The target is peptidoglycan-N-acetylglucosamine deacetylase from Bacteroidota.

Target sequence: MYLVKTPKVLKRTYPKYVWDFTSIEKTIYLTFDDGPTPEVTSWVLDELKKYNAKATFFCIGKNVEQHPDLFNHILAQEHAVGNHTYNHLNGWETKSFPYLKDVVKCSKVFQSTLFRPPYGKLTRFQAKAILSDYTIIMWDVLSADFDKNCSPEKCLKNVLQNAKKGSIVVFHDSLKAEKNLKYTLPKVLEHFTKLGFQFKAITN

Starting minibinder sequence: MSAFEKFEALEEMLRIVRRGREAVERAAFDAFSDDDDDDDDDDFDFSNNDEYLEALEIFFALEDILIDLMAEVFRELQ

The predicted pose of the binder on its target:
Amino acid sequence: MYLVKTPKVLKRTYPKYVWDFTSIEKTIYLTFDDGPTPEVTSWVLDELKKYNAKATFFCIGKNVEQHPDLFNHILAQEHAVGNHTYNHLNGWETKSFPYLKDVVKCSKVFQSTLFRPPYGKLTRFQAKAILSDYTIIMWDVLSADFDKNCSPEKCLKNVLQNAKKGSIVVFHDSLKAEKNLKYTLPKVLEHFTKLGFQFKAITN
Amino acid sequence: MSAFEKFEALEEMLRIVRRGREAVERAAFDAFSDDDDDDDDDDFDFSNNDEYLEALEIFFALEDILIDLMAEVFRELQ
């Protein structure tokens, strides 16, 4: 079970994580988890380019090793990247040693100062260890594009009704999410562009 | 007890304390969600409840102690 909009109480309970950005500027921070994925990630890059939009990709280390040219394409188009573990591990279901070894394994594939835990699940000890080298990026809005029981129209509604100035929004550049993503992303880009928003990558 | 065994024992203690904190958070959430005050603000903010804040502070203090001990043992294992 997941929440589409992150409650303020959750953000206040974990103030060391980045959930959104406070800004007067009309800026949305699109993020894509679980790539790079052949064809899907390329399609996302093409859509973002149409709007001169920049985004942040939280990449699975194993996928980067398998698709280094696609990963380099993300960087060449000036998007940001973040560590998403090497094997997409769940921090609540993994003891701290193997979890942190997996984070380090991912860091040997590519370097970043940004980290997002798969499933948003991290223990406080794991977080303490990761914060020494990373900014932990959570989110304000979850599209739910990965959910086969969520219609494409519902995924669009999740984003349009909840995203605002400074929101970090989660999509997935994965095969599982491809149908909902391909419906939703172009409409999100068009909608907020018409409202005068910019799309920026997350930076430290 | 080996350093690794000490670390695993501390991690289990931390899990138990965290589950206790999560149970308090769930009980507070359920109590506020059963309230008929269903404003359309979509913003439930439990952070202003003094009893909730005091309970959270106690659990986080216990967790901080365990995390600091785990960090000391973790350094020995590196």
């Amino acid at each position: 079970m997941y929440l589409v909009k992150t409650p303020k109480v959750l953000k206040r309970t974990y103030p060391k994580y980045v959930w959104d950005f406070t800004s007067i500027e009309k800026t949305i921070y699109l993020t894509f988890d679980d790539g790079p994925t052949p064809e899907v990630t390329s399609w996302v890059l093409d859509e973002l380019k149409k709007y001169n939009a920049k985004a942040t990709f939280f990449c699975i280390g194993k996928n980067v090793e398998q698709h280094p040219d696609l990963f380099n394409h993300i960087l060449a188009q000036e998007h940001a990247v973040g560590n998403h573990t090497y094997n997409h591990l769940n921090g609540w279901e993994t003891k701290s040693f193997p979890y942190l070894k997996d984070v380090v394994k991912c860091s040997k594939v590519f370097q970043s100062t940004l980290f997002r835990p798969p499933y948003g699940k991290l223990t406080r000890f794991q977080a303490k260890a990761i914060l020494s080298d990373y900014t932990i990026i959570m989110w304000d809005v979850l599209s739910a594009d990965f959910d086969k029981n969520c219609s494409p129209e519902k995924c669009l509604k999740n984003v349009l009704q909840n995203a605002k100035k400074g929101s970090i929004v989660v999509f997935h550049d994965s095969l599982k999410a491809e149908k909902n993503l391909k419906y939703t992303l172009p409409k999100v880009l068009e909608h907020f562009t018409k409202l005068g928003f910019q799309f920026k990558a997350i930076t430290n | 007890m080996s350093a690794f065994e000490k670390f695993e024992a501390l991690e289990e203690m931390l899990r138990i304390v965290r589950r206790g904190r999560e149970a308090v958070e769930r009980a507070a959430f359920d109590a506020f969600s059963d309230d008929d005050d269903d404003d359309d603000d979509d913003d439930f903010d439990f952070s202003n409840n003094d009893e909730y804040l005091e309970a959270l502070e106690i659990f986080f203090a216990l967790e901080d102690i365990l995390i600091d001990l785990m960090a000391e043992v973790f350094r020995e294992l590196q």

All structures and binding outcomes here were predicted by computer, and none was measured.

## Design 1: F7M

F7, in the binder's first helix, rested against target S96, F97 and F125. With methionine there, the design was predicted to bind much worse, and no reliable complex emerged. A flexible chain probably could not replace a flat ring against two aromatic partners. The starting sequence remained the baseline.

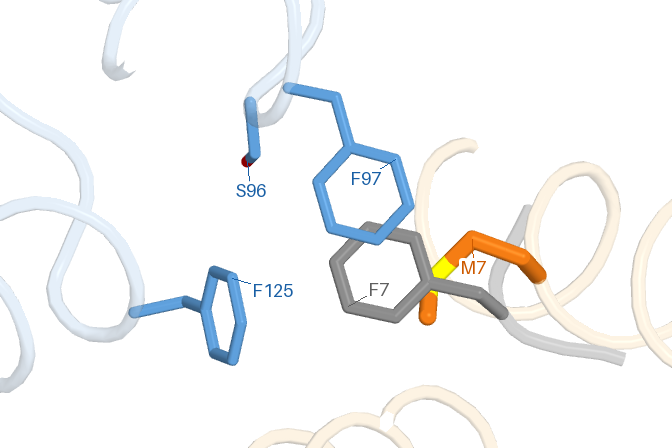
F7M beside target S96, F97 and F125, with the old side chain gray, the new one orange and target residues blue. The close-ups each come from a single predicted structure, whose polar contacts are dashed; the description keeps to bonds found in a majority of the models.

## Design 2: Y52R/E63A

In the second helix, Y52 had no stable contact, while E63 lay against target R124 and formed a salt bridge with it. Predicted affinity decreased sharply, leaving the binder's placement uncertain. Losing the charge pair was a plausible cause, although Y52R may have contributed.

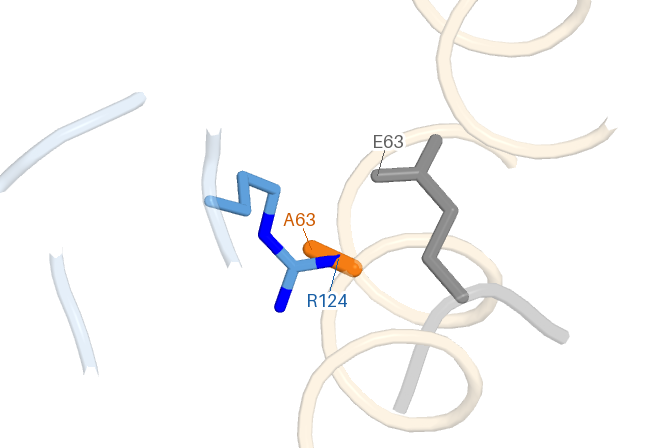
E63A near target R124, with the variant overlaid on the baseline pose.

## Design 3: F4R/L53F/I67V/F74W

F4 touched target F97, I67 met target R124, F125 and K128, and F74 met target F97, L100 and F125. L53 had no regular partner. This combination scored below the baseline. All four positions kept their contact patterns, but binder E8 lost its salt bridge to target K95, while E22 reached target W92. The new side chains may have fitted the same neighbors less well.

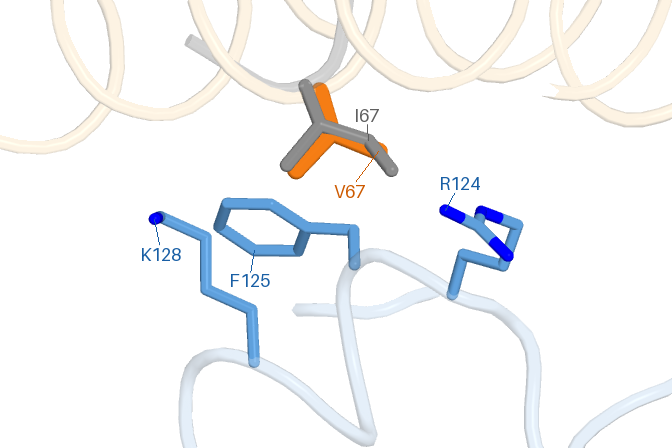
I67V among target R124, F125 and K128.

## Design 4: F7H

Histidine replaced the phenylalanine lying on target S96, F97 and F125. The mutation was predicted to be very harmful, and no dependable binding mode remained. Together with F7M, this suggested that neither a polar ring nor a nonpolar chain was enough: the site seemed to favor a hydrophobic ring.

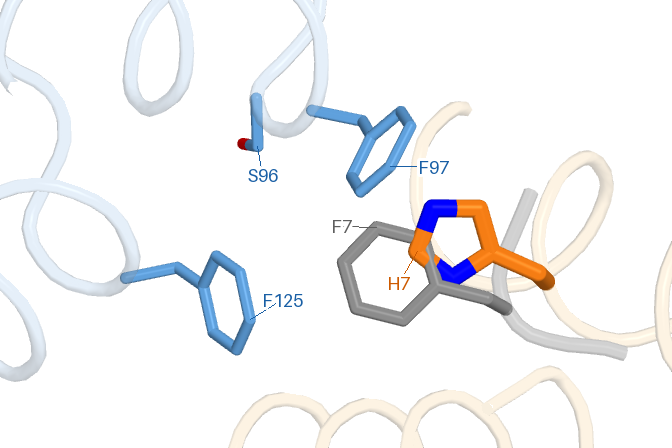
F7H beside target S96, F97 and F125.

## Design 5: E8Y/D45W/F60D/L77Y

E8 paired with target K95, F60 touched target T13 and R124, and L77 touched target F97. Loop residue D45 had no stable contact. The design scored far below the baseline and could not be placed reliably. Removing a salt bridge while altering two nonpolar contacts offered several possible causes.

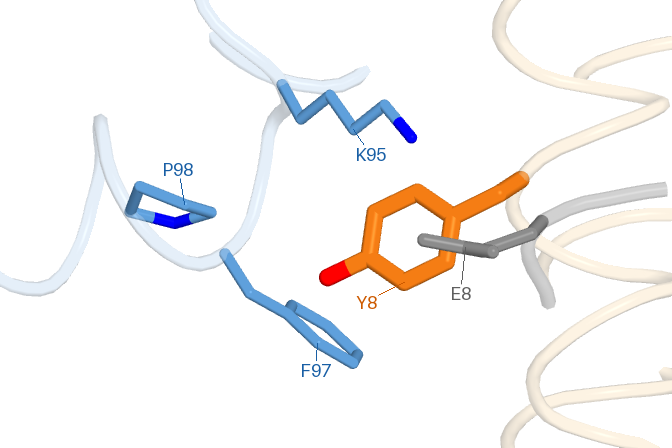
E8Y near target K95, F97 and P98.

## Design 6: D30E/F74Y

D30 made no lasting contact, whereas F74 sat against target F97, L100 and F125. Predicted affinity increased, and this design became the baseline.

Y74 kept all three partners, and E30 still had none. Binder D68 gained a salt bridge to target K128, while R21 lost its hydrogen bond to target Y14, and F60 and E63 lost packing against target T13 and R124, respectively. Tyrosine preserves the six-membered ring and may have suited this patch better than design 3's bulkier tryptophan, but neither was tested alone.

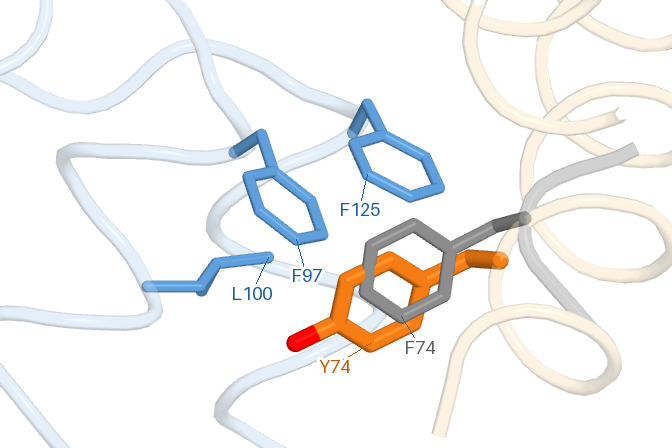
F74Y against target F97, L100 and F125.

## Design 7: E8D/L14V/D42E/D64G

E8 and D64 formed salt bridges with target K95 and R124, respectively. L14 grazed target F125, and D42 had no regular partner. The design was predicted to bind much worse. Both bridges and the grazing contact vanished, although E42 reached target K8 and E63 regained packing on target R124. Aspartate was probably too short at position 8, and glycine removed a charge while possibly loosening the helix.

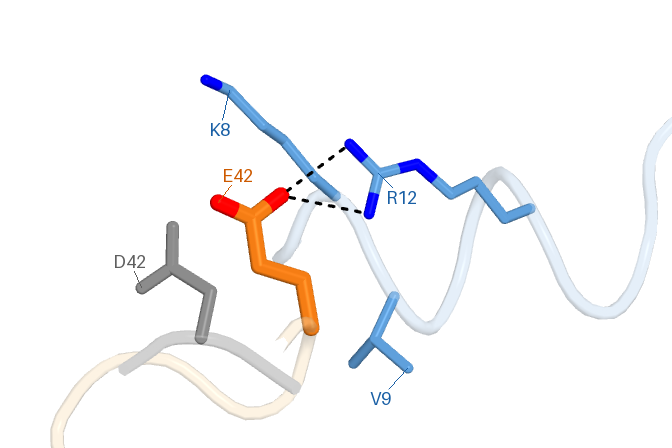
D42E near target K8, V9 and R12.

## Design 8: D43G/E63L/D64F/A71G

D43 touched target V9, E63 and D64 both paired with target R124, and A71 touched target K128. Predicted affinity fell steeply, with no trustworthy bound structure. Replacing both acids with hydrophobic residues probably left the arginine poorly compensated, though the glycines could also have mattered.

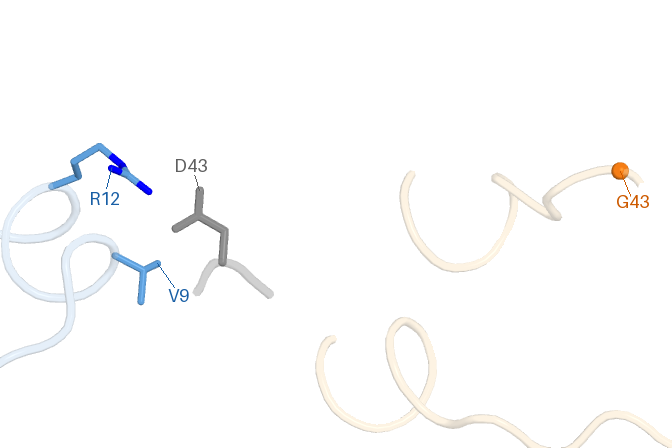
D43G near target V9 and R12, with the variant overlaid on the baseline pose.

## Design 9: S33G/F44E/L53F/L69A

Neither S33 and F44 in the loop nor L53 and L69 in the second helix contacted the target consistently. The design scored above the baseline and replaced it.

The binder shifted, with F53 lying against target V9 and R12 and G33 brushing target P7. Binder R21 and E25 gained hydrogen bonds to target Y14, while D68 lost its bridge to target K128. The new ring may have supplied an anchor, but it made no stable contact in design 3, so its role apparently depended on context.

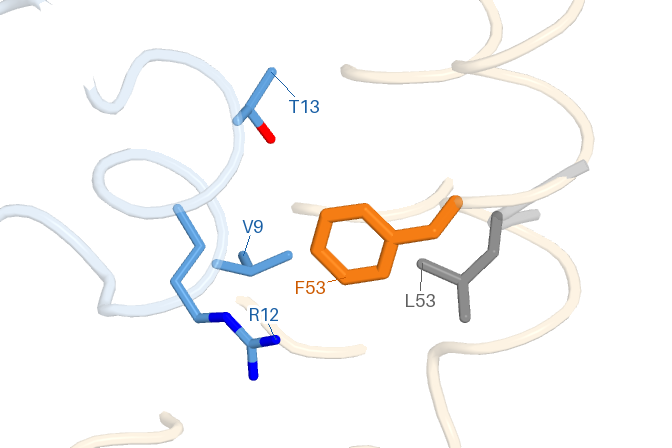
L53F near target V9, R12 and T13, with the old binder overlaid on the new pose.

## Design 10: I67V

I67 nestled among target R124, F125 and K128. Trimming it to valine was predicted to be very harmful. V67 kept those neighbors, but binder E63 lost its salt bridge to target R124, and D36 lost contact with target K8. Isoleucine's extra carbon probably allowed a closer fit, which may also have mattered in design 3.

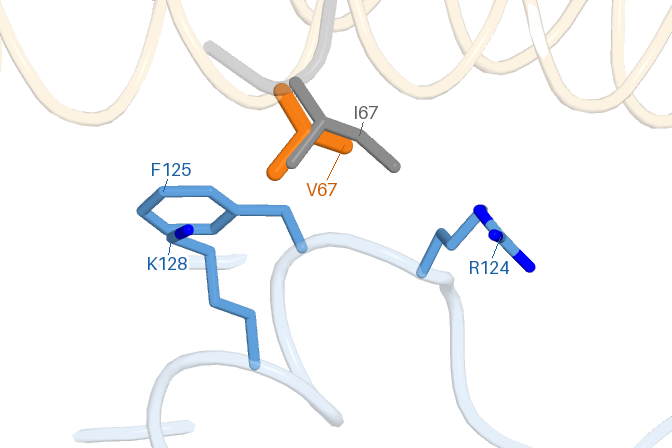
I67V beside target R124, F125 and K128.

## Design 11: F7Q/R18K/F46V/M70I

F7 contacted target S96, F97 and F125, sharing the last with M70. R18 skimmed target W92 and T123, and F46 touched target R12. The design scored far below the baseline and lacked a credible pose. Given the earlier single mutations, losing F7 was the leading suspect.

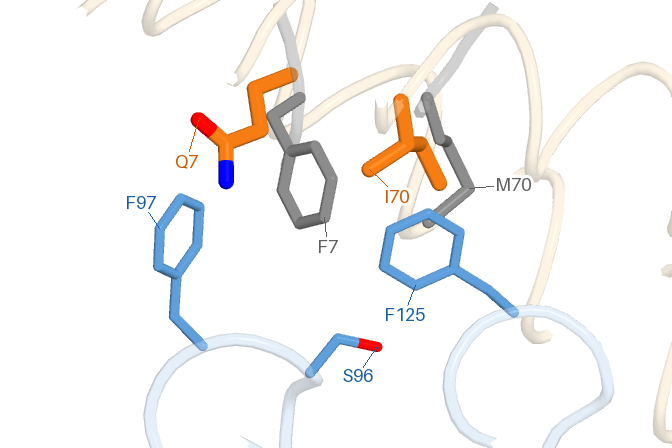
F7Q/M70I near target S96, F97 and F125, overlaid on the baseline pose.

## Design 12: V17L

V17, in the first helix, had no stable target contact. The leucine variant was predicted to bind better and became the baseline. L17 also lacked a partner, and binder D36 lost contact with target K8, so the contacts did not explain the gain. Leucine's stronger preference for helices was one possibility.

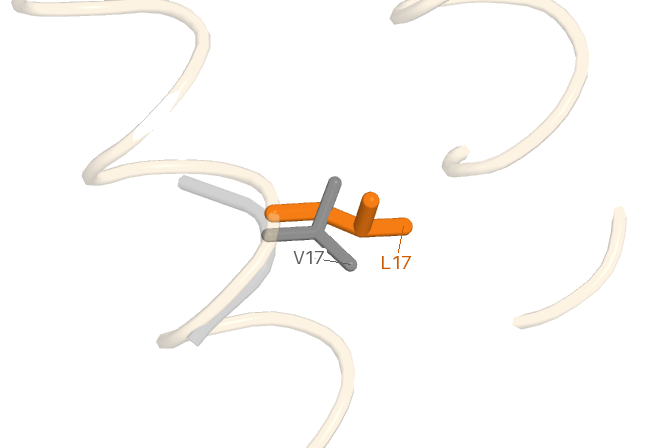
V17L, with no target residue close enough to be drawn.

## Design 13: D37A/E63L/D64G/L77F

D37 formed a salt bridge with target K8, as E63 and D64 did with target R124, while L77 touched target F97. Predicted affinity decreased greatly, and the binding mode became unclear. Stripping three acids from opposite basic residues was the likeliest explanation.

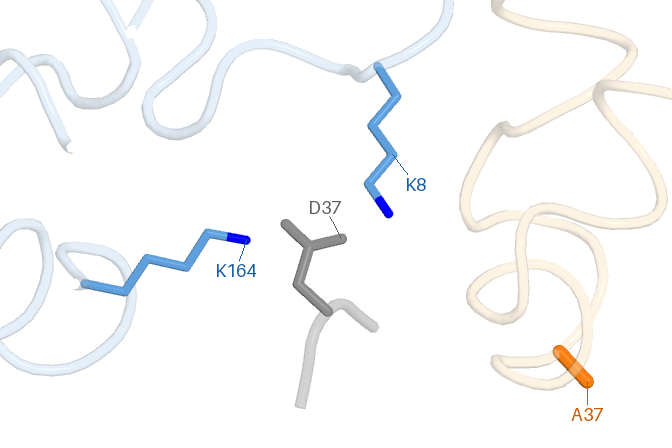
D37A near target K8 and K164, overlaid on the baseline pose.

## Design 14: A3L/R18E/G20I/F29V

In the first helix, R18 leaned on target W92 and F29 on target V9 and L10, while A3 and G20 had no regular partners. Together the mutations were predicted to be helpful, and all four entered the baseline.

E18 lay against target T123 and R124, hydrogen bonding to the latter's backbone, and V29 touched target P7. Binder R15 gained hydrogen bonds to the backbone of target G91, W92 and T94. An acid may have suited the neighborhood of target R124, and replacing glycine may have steadied the helix, but no mutation's share was isolated.

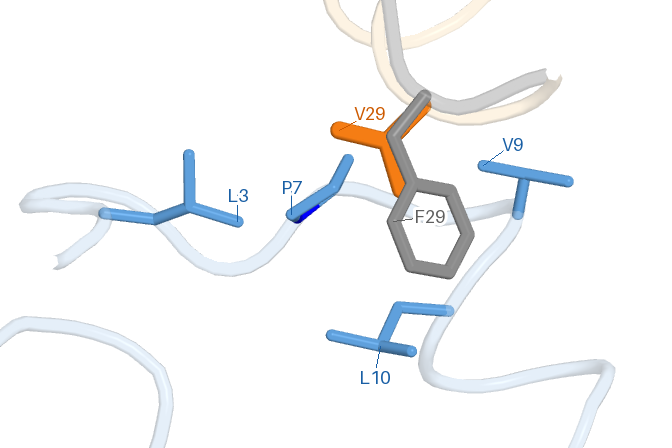
F29V near target L3, P7, V9 and L10.

## Design 15: F7H/E11L/R21Y/E25R

F7 sat on target S96, F97 and F125, and E11 hydrogen bonded to that serine's side chain and backbone. R21 and E25 hydrogen bonded to target Y14, with E25 also touching target L10. The design was predicted to bind far worse and had no reliable placement. F7H alone had been predicted to be very harmful, and leucine's side chain could not supply E11's hydrogen bonds.

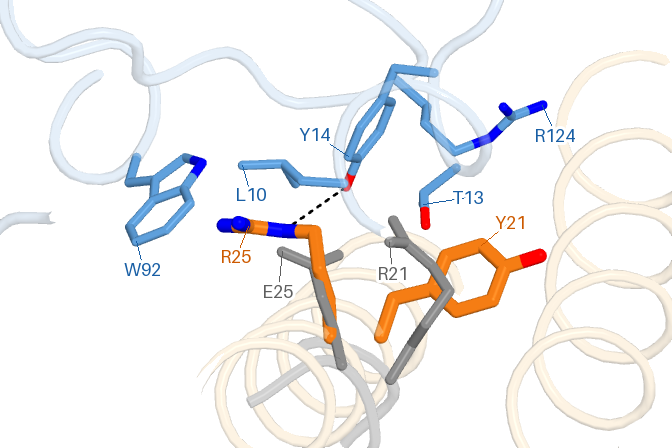
R21Y/E25R near target L10, T13, Y14, W92 and R124.

## Design 16: E8Q/E25K/F53L/E63L

E8 paired with target K95 and E63 with target R124. E25 engaged target L10 and Y14, and F53 met target V9 and R12. The result scored far below the baseline, without a convincing complex. Losing three acids and adding a lysine probably clashed with this basic surface, and removing the ring may have added to the cost.

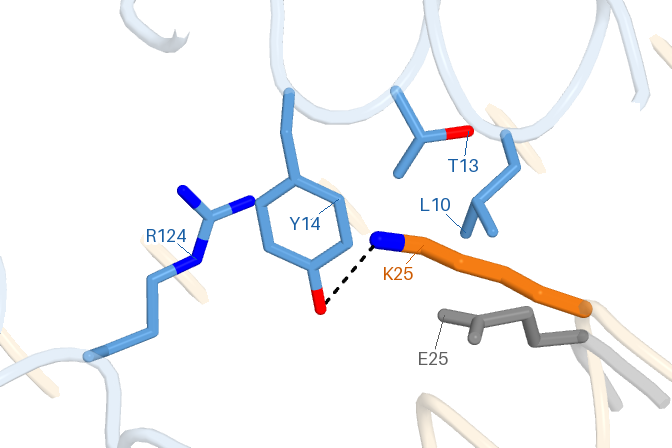
E25K near target L10, T13, Y14 and R124.

## Design 17: R15Q/R21L/L56I/I67W

R15 hydrogen bonded to the backbone of target G91, W92 and T94, and R21 to target Y14. L56 touched target T13, and I67 touched target R124 and F125. Predicted affinity dropped sharply.

Q15 and L21 lost those hydrogen bonds, I56 kept its partner, and W67 met target F125 and K128. Binder L14 and F60 gained contacts, but F4 left target F97 and F7 left target S96 and F125. The bulky tryptophan, the missing hydrogen bonds or both may have unseated the first helix.

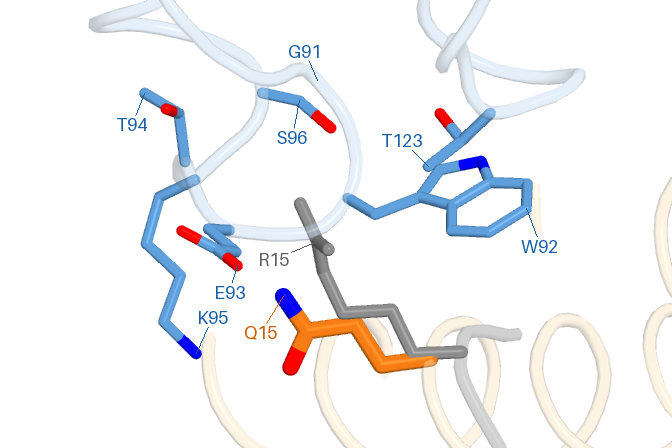
R15Q near target G91, W92, T94, K95 and T123.

## What the predictions favored

Design 14 was the best overall and was predicted to bind far better than the start. It carried A3L/V17L/R18E/G20I/F29V/D30E/S33G/F44E/L53F/L69A/F74Y.

Final sequence: MSLFEKFEALEEMLRILERIREAVERAAVEAFGDDDDDDDDDDEDFSNNDEYFEALEIFFALEDILIDAMAEVYRELQ

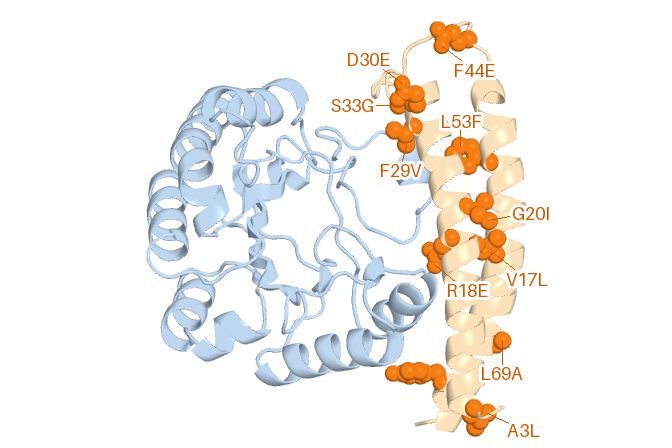
The final complex, with the target pale blue, the binder pale orange and side chains that differ from the start as orange spheres.

The predictions favored close hydrophobic packing around target F97, L100 and F125, supplied by binder F4, F7, I67, M70, Y74 and L77. Single mutations gave the clearest support for phenylalanine at 7 and isoleucine at 67, and for leucine at 17 outside the contacts.

Around that patch, they favored acids facing basic residues: binder E8 with target K95, and E63 and D64 with target R124. The best design also used R15 and E18 to hydrogen bond to the target backbone, E11 for target S96, R21 and E25 for target Y14, and aromatic F53 against target V9 and R12. These preferences came from combined mutations and were less certain.

The changes to avoid were replacing the hydrophobic ring at 7, shrinking or probably greatly enlarging residue 67, and removing the acids that faced target K95 and R124.